Side-chain replacements at the interface of a nanobody and a transposase TnpC protein

The starting design was a 122-residue nanobody (VHH), modelled against helices and a connecting loop of the transposase TnpC homeodomain domain-containing protein of Reyranella soli. All structures and binding effects described here were computed, not measured. Residues are numbered sequentially along each chain, without an antibody numbering scheme.

Target sequence: MPSDLSAQRVELDCRRAELHCRSKALKAPRRDATEAQERAFVAELDRLEVASDELEQEISDLKTRAGQPLA

Starting nanobody: QVQLQESGGGLVQPGGSLRLSCSASGSKFTFRFAGWYRQALGKQRELVANIRHRDITDYIDSVKGRFTISRDNAKNMVYLQMNSLKPEDTAVYFCNAVLRSASSPRNLRFYWGQGTQVTVSS

Predicted complex (target, then binder):
Amino acid sequence: MPSDLSAQRVELDCRRAELHCRSKALKAPRRDATEAQERAFVAELDRLEVASDELEQEISDLKTRAGQPLA
Amino acid sequence: QVQLQESGGGLVQPGGSLRLSCSASGSKFTFRFAGWYRQALGKQRELVANIRHRDITDYIDSVKGRFTISRDNAKNMVYLQMNSLKPEDTAVYFCNAVLRSASSPRNLRFYWGQGTQVTVSS
Repeated sequence: MPSDLSAQRVELDCRRAELHCRSKALKAPRRDATEAQERAFVAELDRLEVASDELEQEISDLKTRAGQPLA
Repeated sequence: QVQLQESGGGLVQPGGSLRLSCSASGSKFTFRFAGWYRQALGKQRELVANIRHRDITDYIDSVKGRFTISRDNAKNMVYLQMNSLKPEDTAVYFCNAVLRSASSPRNLRFYWGQGTQVTVSS
């Protein structure tokens, strides 16, 4: 079956929920964190933010193709 | 060059409220991560609340439902609303943040404030 816009939207919404959960699971550094641990947190935070921003762009692009206004 | 400054601390009776503010000075930034830590006399500094991308927040159990962290990147501000304060909340509160600037968008690092005293006492 061809993938239609409704199926694509459901898949993107599921990926959004997964990214949200992964972001919540990322633990902020404790007071006694080493500089290396702080850098690792910052790197993962940045990676999750980039992935989230890219996903939101995909959702926006899908809405434009479906004729829906951007929210 | 980047400075974080806390304000809004003080003396309050049990059950009272305070709103802490944290501002970033210097060039234009966005708060990618911000946290409020506290350190009571003779104890280790602990993270009590944090906010990250998409306004995802997290709190330690002892402050859930009483404290709310928020941010306003347009004003370079992070807030901690503290309600139903208890004597056990007495501590120096520090803000901590990861800031991103347009001029150095890949130079992400933690910055710490100097702290503000919160005292909850009868």

The binder's F33, in CDR1, lay against target A28, F41 and L45, while its neighbour R32 formed a salt bridge with target E49. In CDR2, R52 hydrogen-bonded to the target backbone at S23 and L26, H53 rested on target L48 and E49, and R54 engaged target S52, D53 and E56. In CDR3, V98, L108 and F110 gathered around target V42. A script chose the replacements, and each round was built on and compared with the baseline, the best design up to that point.

In the first round, F110M left predicted affinity level with the baseline. Methionine kept the phenylalanine's contacts with target P29, E38 and F41 but lost V42, suggesting that a flexible nonpolar chain could stand in for the ring. The starting design remained the baseline.

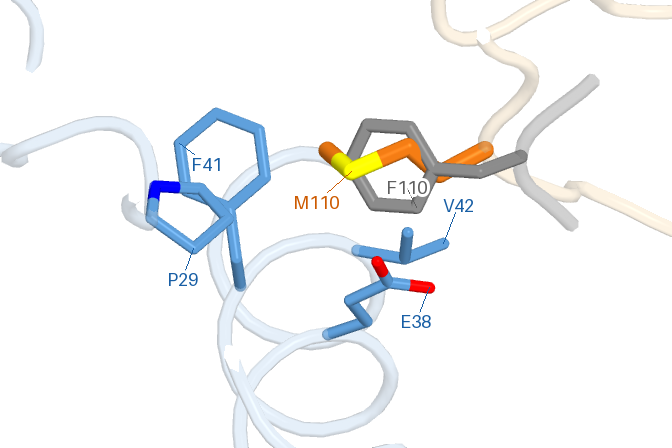
F110M beside target P29, E38, F41 and V42, with the old side chain in gray, the new one in orange and target residues in blue. Throughout, dashed lines are the polar contacts of just the one model drawn; the description keeps to bonds found in a majority of the models.

H53L/I56D left the modelled stability of the complex essentially unchanged. Leucine lay against target L48 and E49 as histidine had, whereas aspartate gave up the isoleucine's packing against target H20 and only grazed H20 and S23. Neither replacement was carried forward.

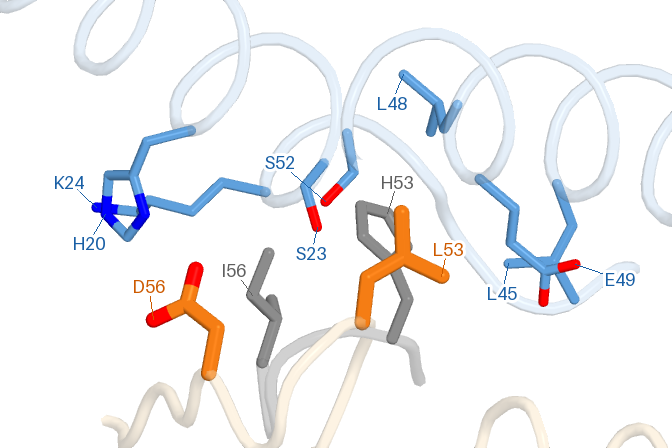
H53L/I56D with target H20, S23, L48 and E49.

After H53Y, the nanobody was expected to bind much as before. The larger ring reached target S23 and S52 as well as L48 and E49, and binder R100 gained a salt bridge to target E49. The added contacts brought no evident benefit, and histidine was retained.

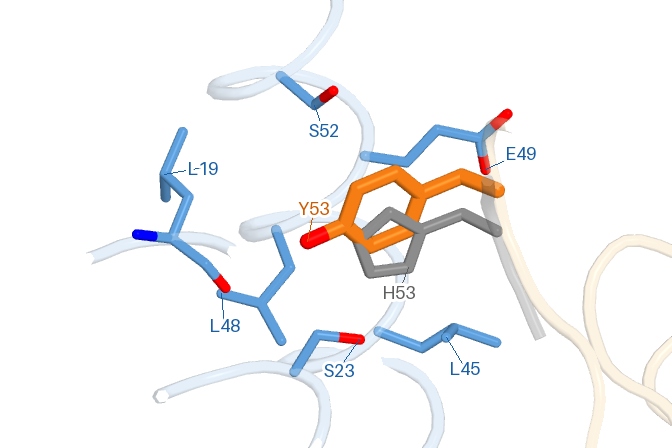
H53Y among target S23, L45, L48, E49 and S52.

Set against F33V/I56S/V98Y, the baseline was predicted to be the better binder and was kept. The original residues had touched target A28, F41 and L45 (from F33), H20 (from I56) and V42 (from V98). The variant could not be placed reliably on the target, so its contacts were unknown, and this round could not apportion the loss.

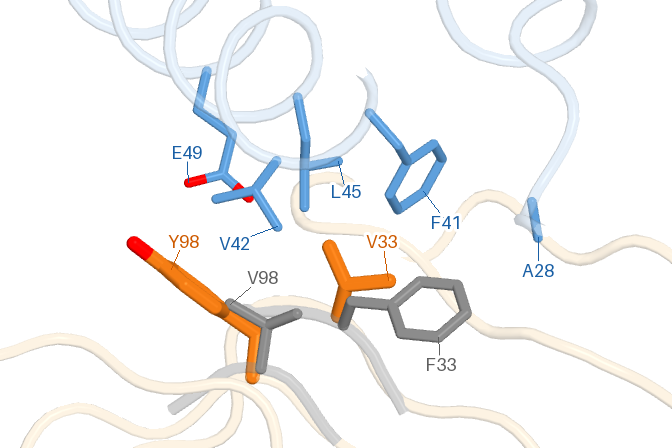
V98Y and F33V laid onto the earlier design's pose, near target A28, F41, V42 and L45.

Relative to the baseline, F33L/N50G/R54K weakened the predicted association and was discarded. No dependable binding position emerged. Binder N50 had made no consistent contact, but the other replacements removed the ring lying on target F41 and L45 and the arginine bonded to target S52 and D53. Either change, or the flexibility of glycine, might have been responsible.

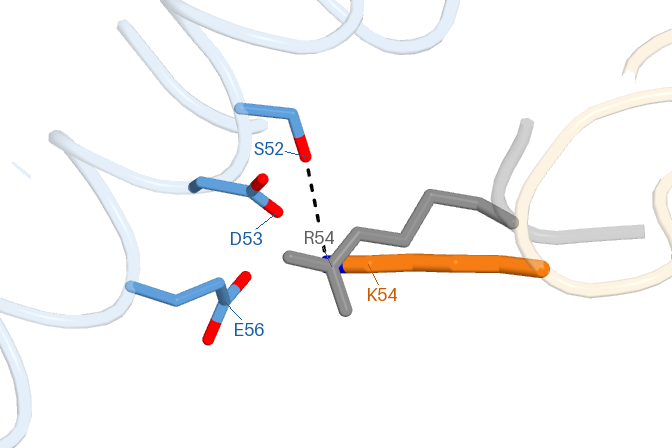
R54K with target S52, D53 and E56.

With R32K, computed affinity was on a par with the baseline, which stayed in place. Lysine preserved the salt bridge to target E49 without the arginine's packing against it, so that packing seemed to matter little.

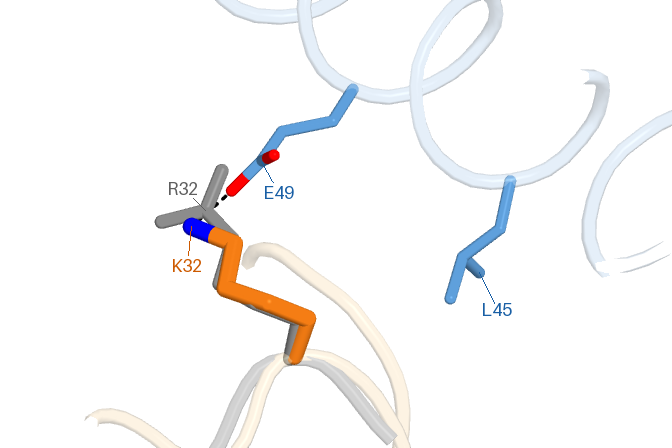
R32K beside target L45 and E49.

The predicted outcome of R32N/F110W was a complex of similar stability. Asparagine exchanged the salt bridge to target E49 for a hydrogen bond and touched L45. Tryptophan lost target V42 but hydrogen-bonded to E38. A new salt bridge from binder R100 to target E49 may have offset the missing charge. The pair was not adopted.

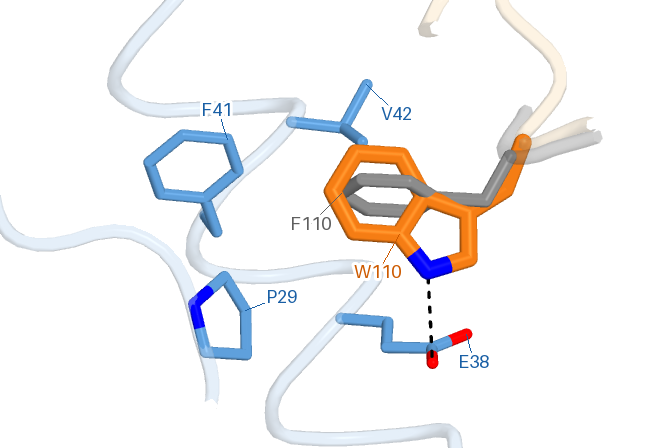
F110W with target P29, E38, F41 and V42.

After T57V, the nanobody was predicted to bind about as tightly as before. Threonine and the similarly sized valine both merely brushed target K24, so the hydroxyl appeared dispensable in this design. Threonine stayed.

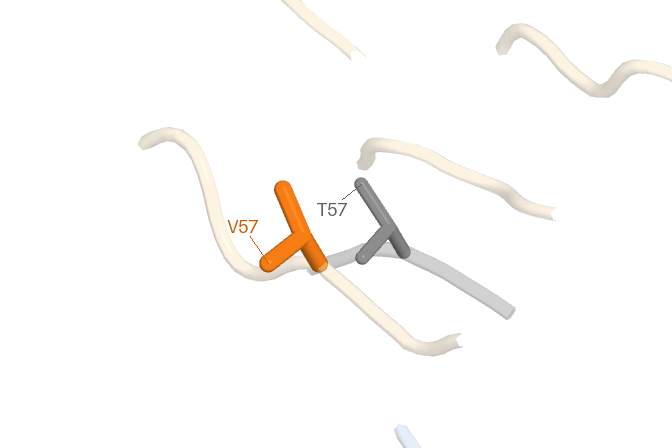
T57V, with no target residue near enough to be drawn.

The L108I variant matched the baseline in modelled binding and did not displace it. Isoleucine, which branches closer to the backbone, kept target V42 but no longer reached D46. Hydrogen bonds from binder R52 to target L26 and from binder R54 to target S52 also disappeared, at no apparent cost.

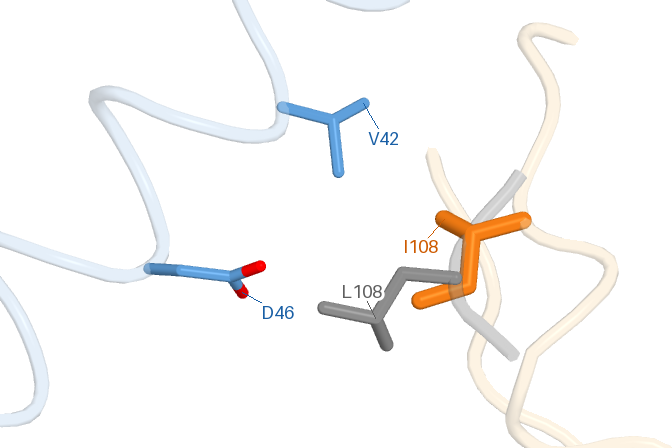
L108I beside target V42 and D46.

R52F/R100I did not appreciably alter the predicted association. The nanobody shifted on the target, and phenylalanine traded the backbone hydrogen bonds of binder R52 for packing against target S23, L45, L48 and E49. At position 100, a marginal contact with target D46 lapsed. Gains and losses plausibly cancelled, and the baseline stood.

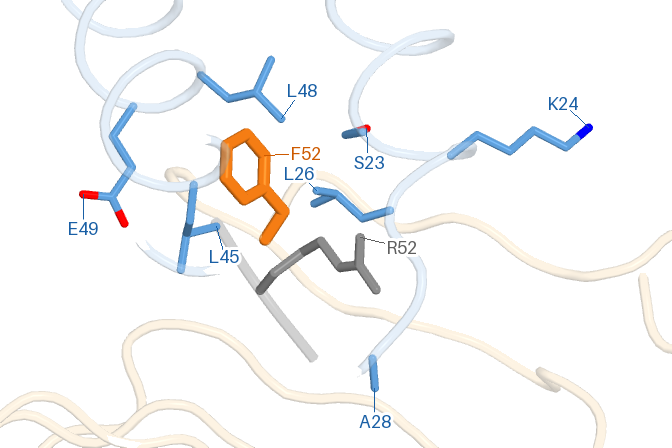
R52F among target S23, L26, L45, L48 and E49.

R52T gave parity with the baseline in computed affinity. The short threonine only skimmed target S23 and L26, while binder F33 and Y37 made new contacts with the target loop at L26 and A28, respectively. The arginine's hydrogen bonds thus seemed replaceable, although threonine was not taken forward.

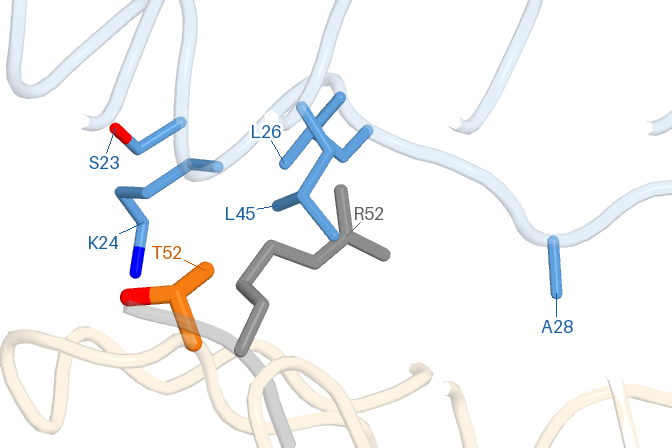
R52T with target S23, K24, L26 and A28.

F33V alone was predicted to destabilize the complex and was rejected. The variant had no reliable placement, so its contacts could not be read. Valine was probably too short to cover the nonpolar patch of target A28, F41 and L45, and this replacement could have sufficed for the earlier loss with F33V/I56S/V98Y.

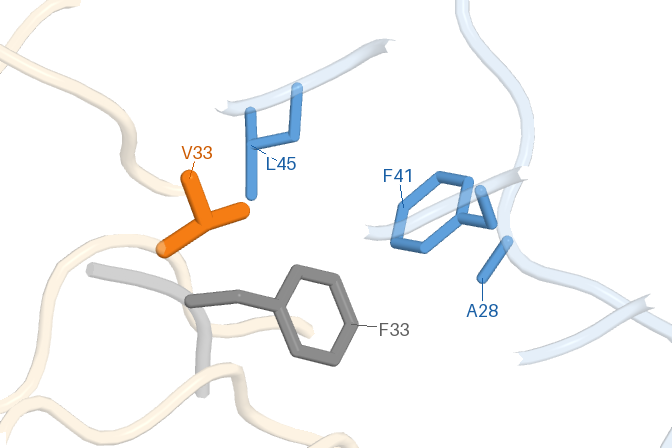
F33V beside target A28, F41 and L45.

After H53F, the nanobody was expected to bind more tightly, and this design became the baseline. Phenylalanine kept target L48 and E49 and added S23, L45 and S52, while binder R106 gained a salt bridge to target D46. Neither leucine nor tyrosine had packed against target L45, which suggested that this site favored a large ring without a polar tip.

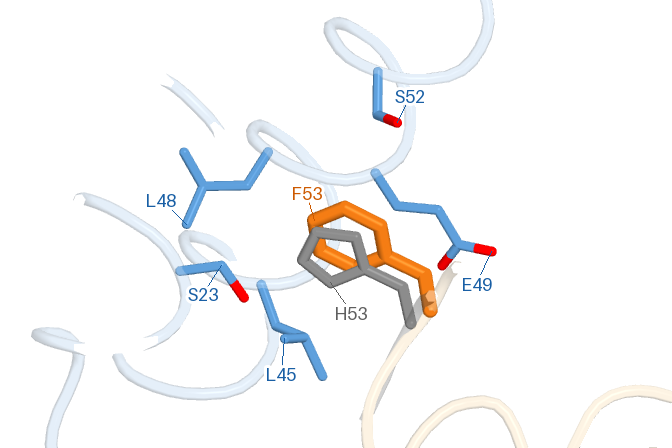
H53F among target S23, L45, L48, E49 and S52.

With R52F/F110L, the baseline was outperformed by a wide margin in predicted binding, and both replacements were carried forward. Binder F52 lay against target S23 and K24 in place of the arginine's backbone hydrogen bonds. Binder L110 kept target P29 and E38, released F41 and V42, and formed a backbone hydrogen bond to E38. Elsewhere, binder D58, V98 and W112 gained contacts with target K24, L45 and R31, respectively, although binder Y37 and T57 lost hydrogen bonds.

Such dispersed changes suggested a better fit across the whole face. Neither replacement could be credited alone: F110L had not been isolated, and R52F had brought no gain when paired with R100I in the starting design.

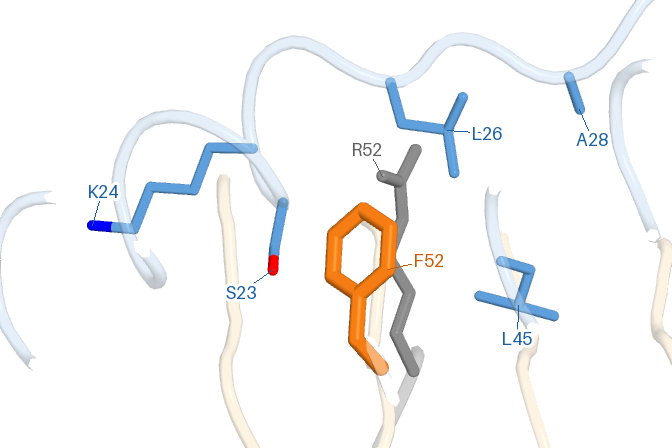
R52F with target S23, K24, L26, A28 and L45.

Relative to this baseline, F53V greatly weakened the modelled association. Valine touched only target E49, abandoning L45, L48 and S52, and the adjacent binder F52 lost target K24. Nonpolar character without reach appeared insufficient at position 53, and phenylalanine was retained.

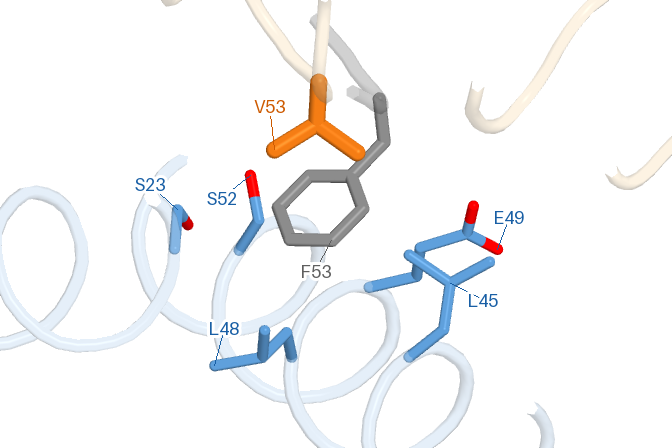
F53V beside target L45, L48, E49 and S52.

R32K/F52T/R106V brought a loss in predicted affinity and was set aside. Lysine maintained the salt bridges that R32 now made with target D46 and E49, and position 106 had no lasting contact in either form. Threonine, however, lost the ring's packing against target S23 and K24, leaving only glancing contacts. F52T was therefore the likeliest cause, though it was not tested separately.

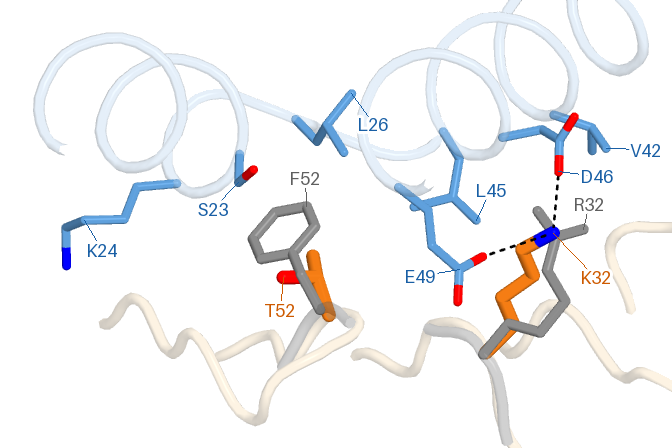
R32K and F52T with target S23, K24, L26, D46 and E49.

F33Y/P105D/R106I stabilized the computed complex, and all three replacements entered the baseline. Tyrosine covered target A28, F41 and L45 just as phenylalanine had, while binder positions 105 and 106 made no persistent contact before or after. The contacts did not explain the gain, which could be assigned only to the set.

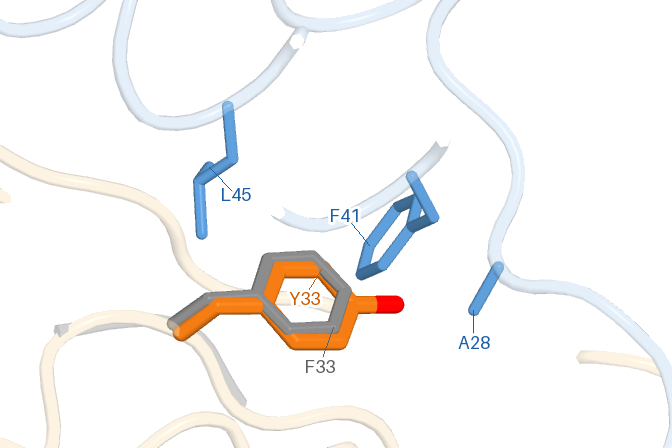
F33Y beside target A28, F41 and L45.

After Y33A/F52Y/F53Y, the nanobody was predicted to bind far more loosely, and the baseline was kept. Alanine retained target L45 but lost A28 and F41. Both new tyrosines formed hydrogen bonds, Y52 to the backbone of target L26 and Y53 to target S23, yet both lost the contact with target L45 that the phenylalanines had made in the baseline. Polar bonds apparently failed to repay the lost nonpolar packing, although the three effects could not be separated.

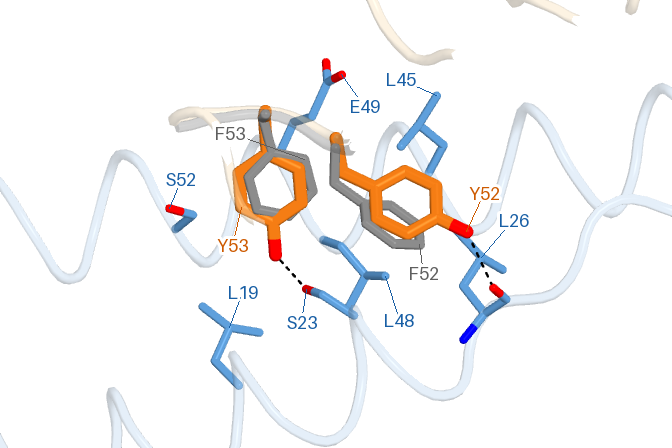
F52Y and F53Y among target S23, L26, L45, L48, E49 and S52.

Compared with L108P/L110N, the baseline remained by far the better binder in the predictions. Position 108 had only marginal contact either way, whereas asparagine at 110 left target P29 and E38 for F41. A polar amide against an aromatic surface, a proline constraining CDR3, or both could have accounted for the loss.

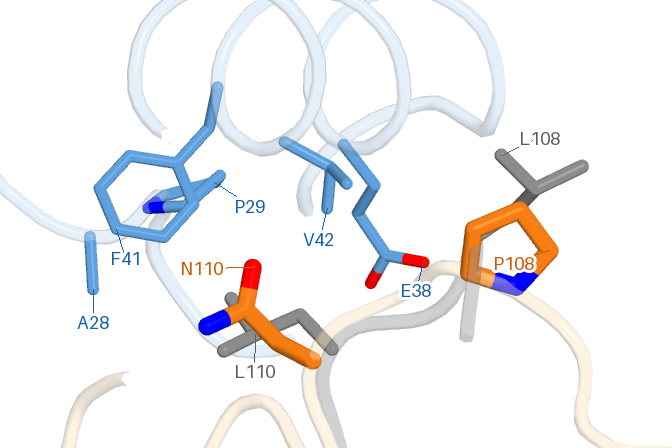
L108P/L110N with target P29, E38, F41 and V42.

The best design overall thus carried F33Y/R52F/H53F/P105D/R106I/F110L. Its interface was modelled with confidence, and its predicted binding was far better than that of the starting nanobody.

Final nanobody: QVQLQESGGGLVQPGGSLRLSCSASGSKFTFRYAGWYRQALGKQRELVANIFFRDITDYIDSVKGRFTISRDNAKNMVYLQMNSLKPEDTAVYFCNAVLRSASSDINLRLYWGQGTQVTVSS

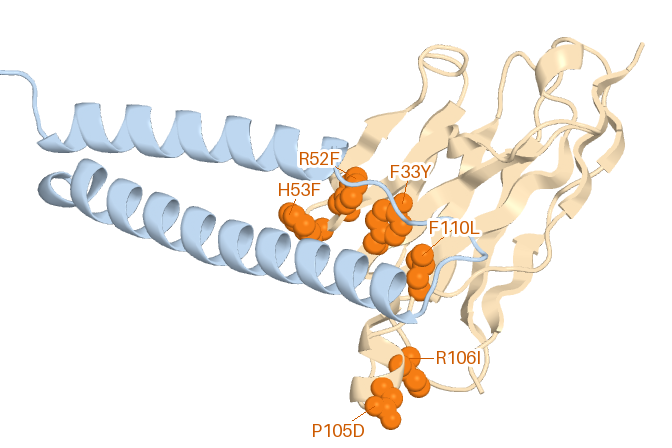
The final complex, with the target in pale blue, the binder in pale orange and side chains that differ from the start as orange spheres.

Taken together, the predictions favored a cluster of aromatic binder residues around target L45. Position 33 suited phenylalanine or tyrosine, covering target A28, F41 and L45. Position 53 did best with phenylalanine, spanning target L45, L48, E49 and S52. Phenylalanine at 52, against target S23 and K24, was favored jointly with leucine at 110, against target P29 and E38, in a design that already had F53.

Around this core, binder V98 lay on target F41, V42 and L45, and binder W112 on target R30 and R31. Arginines met the target's acidic residues, with binder R32 bridging to D46 and E49, R54 to D53 and R109 to E38, although position 32 tolerated other polar residues in the starting design and R109 was never varied. The predictions argued most directly against small side chains at 33 and 53. On the less certain evidence of combined replacements, they also argued against shrinking F52 once the cluster had formed, adding hydroxyls to both CDR2 rings, and pairing proline at 108 with a polar residue at 110.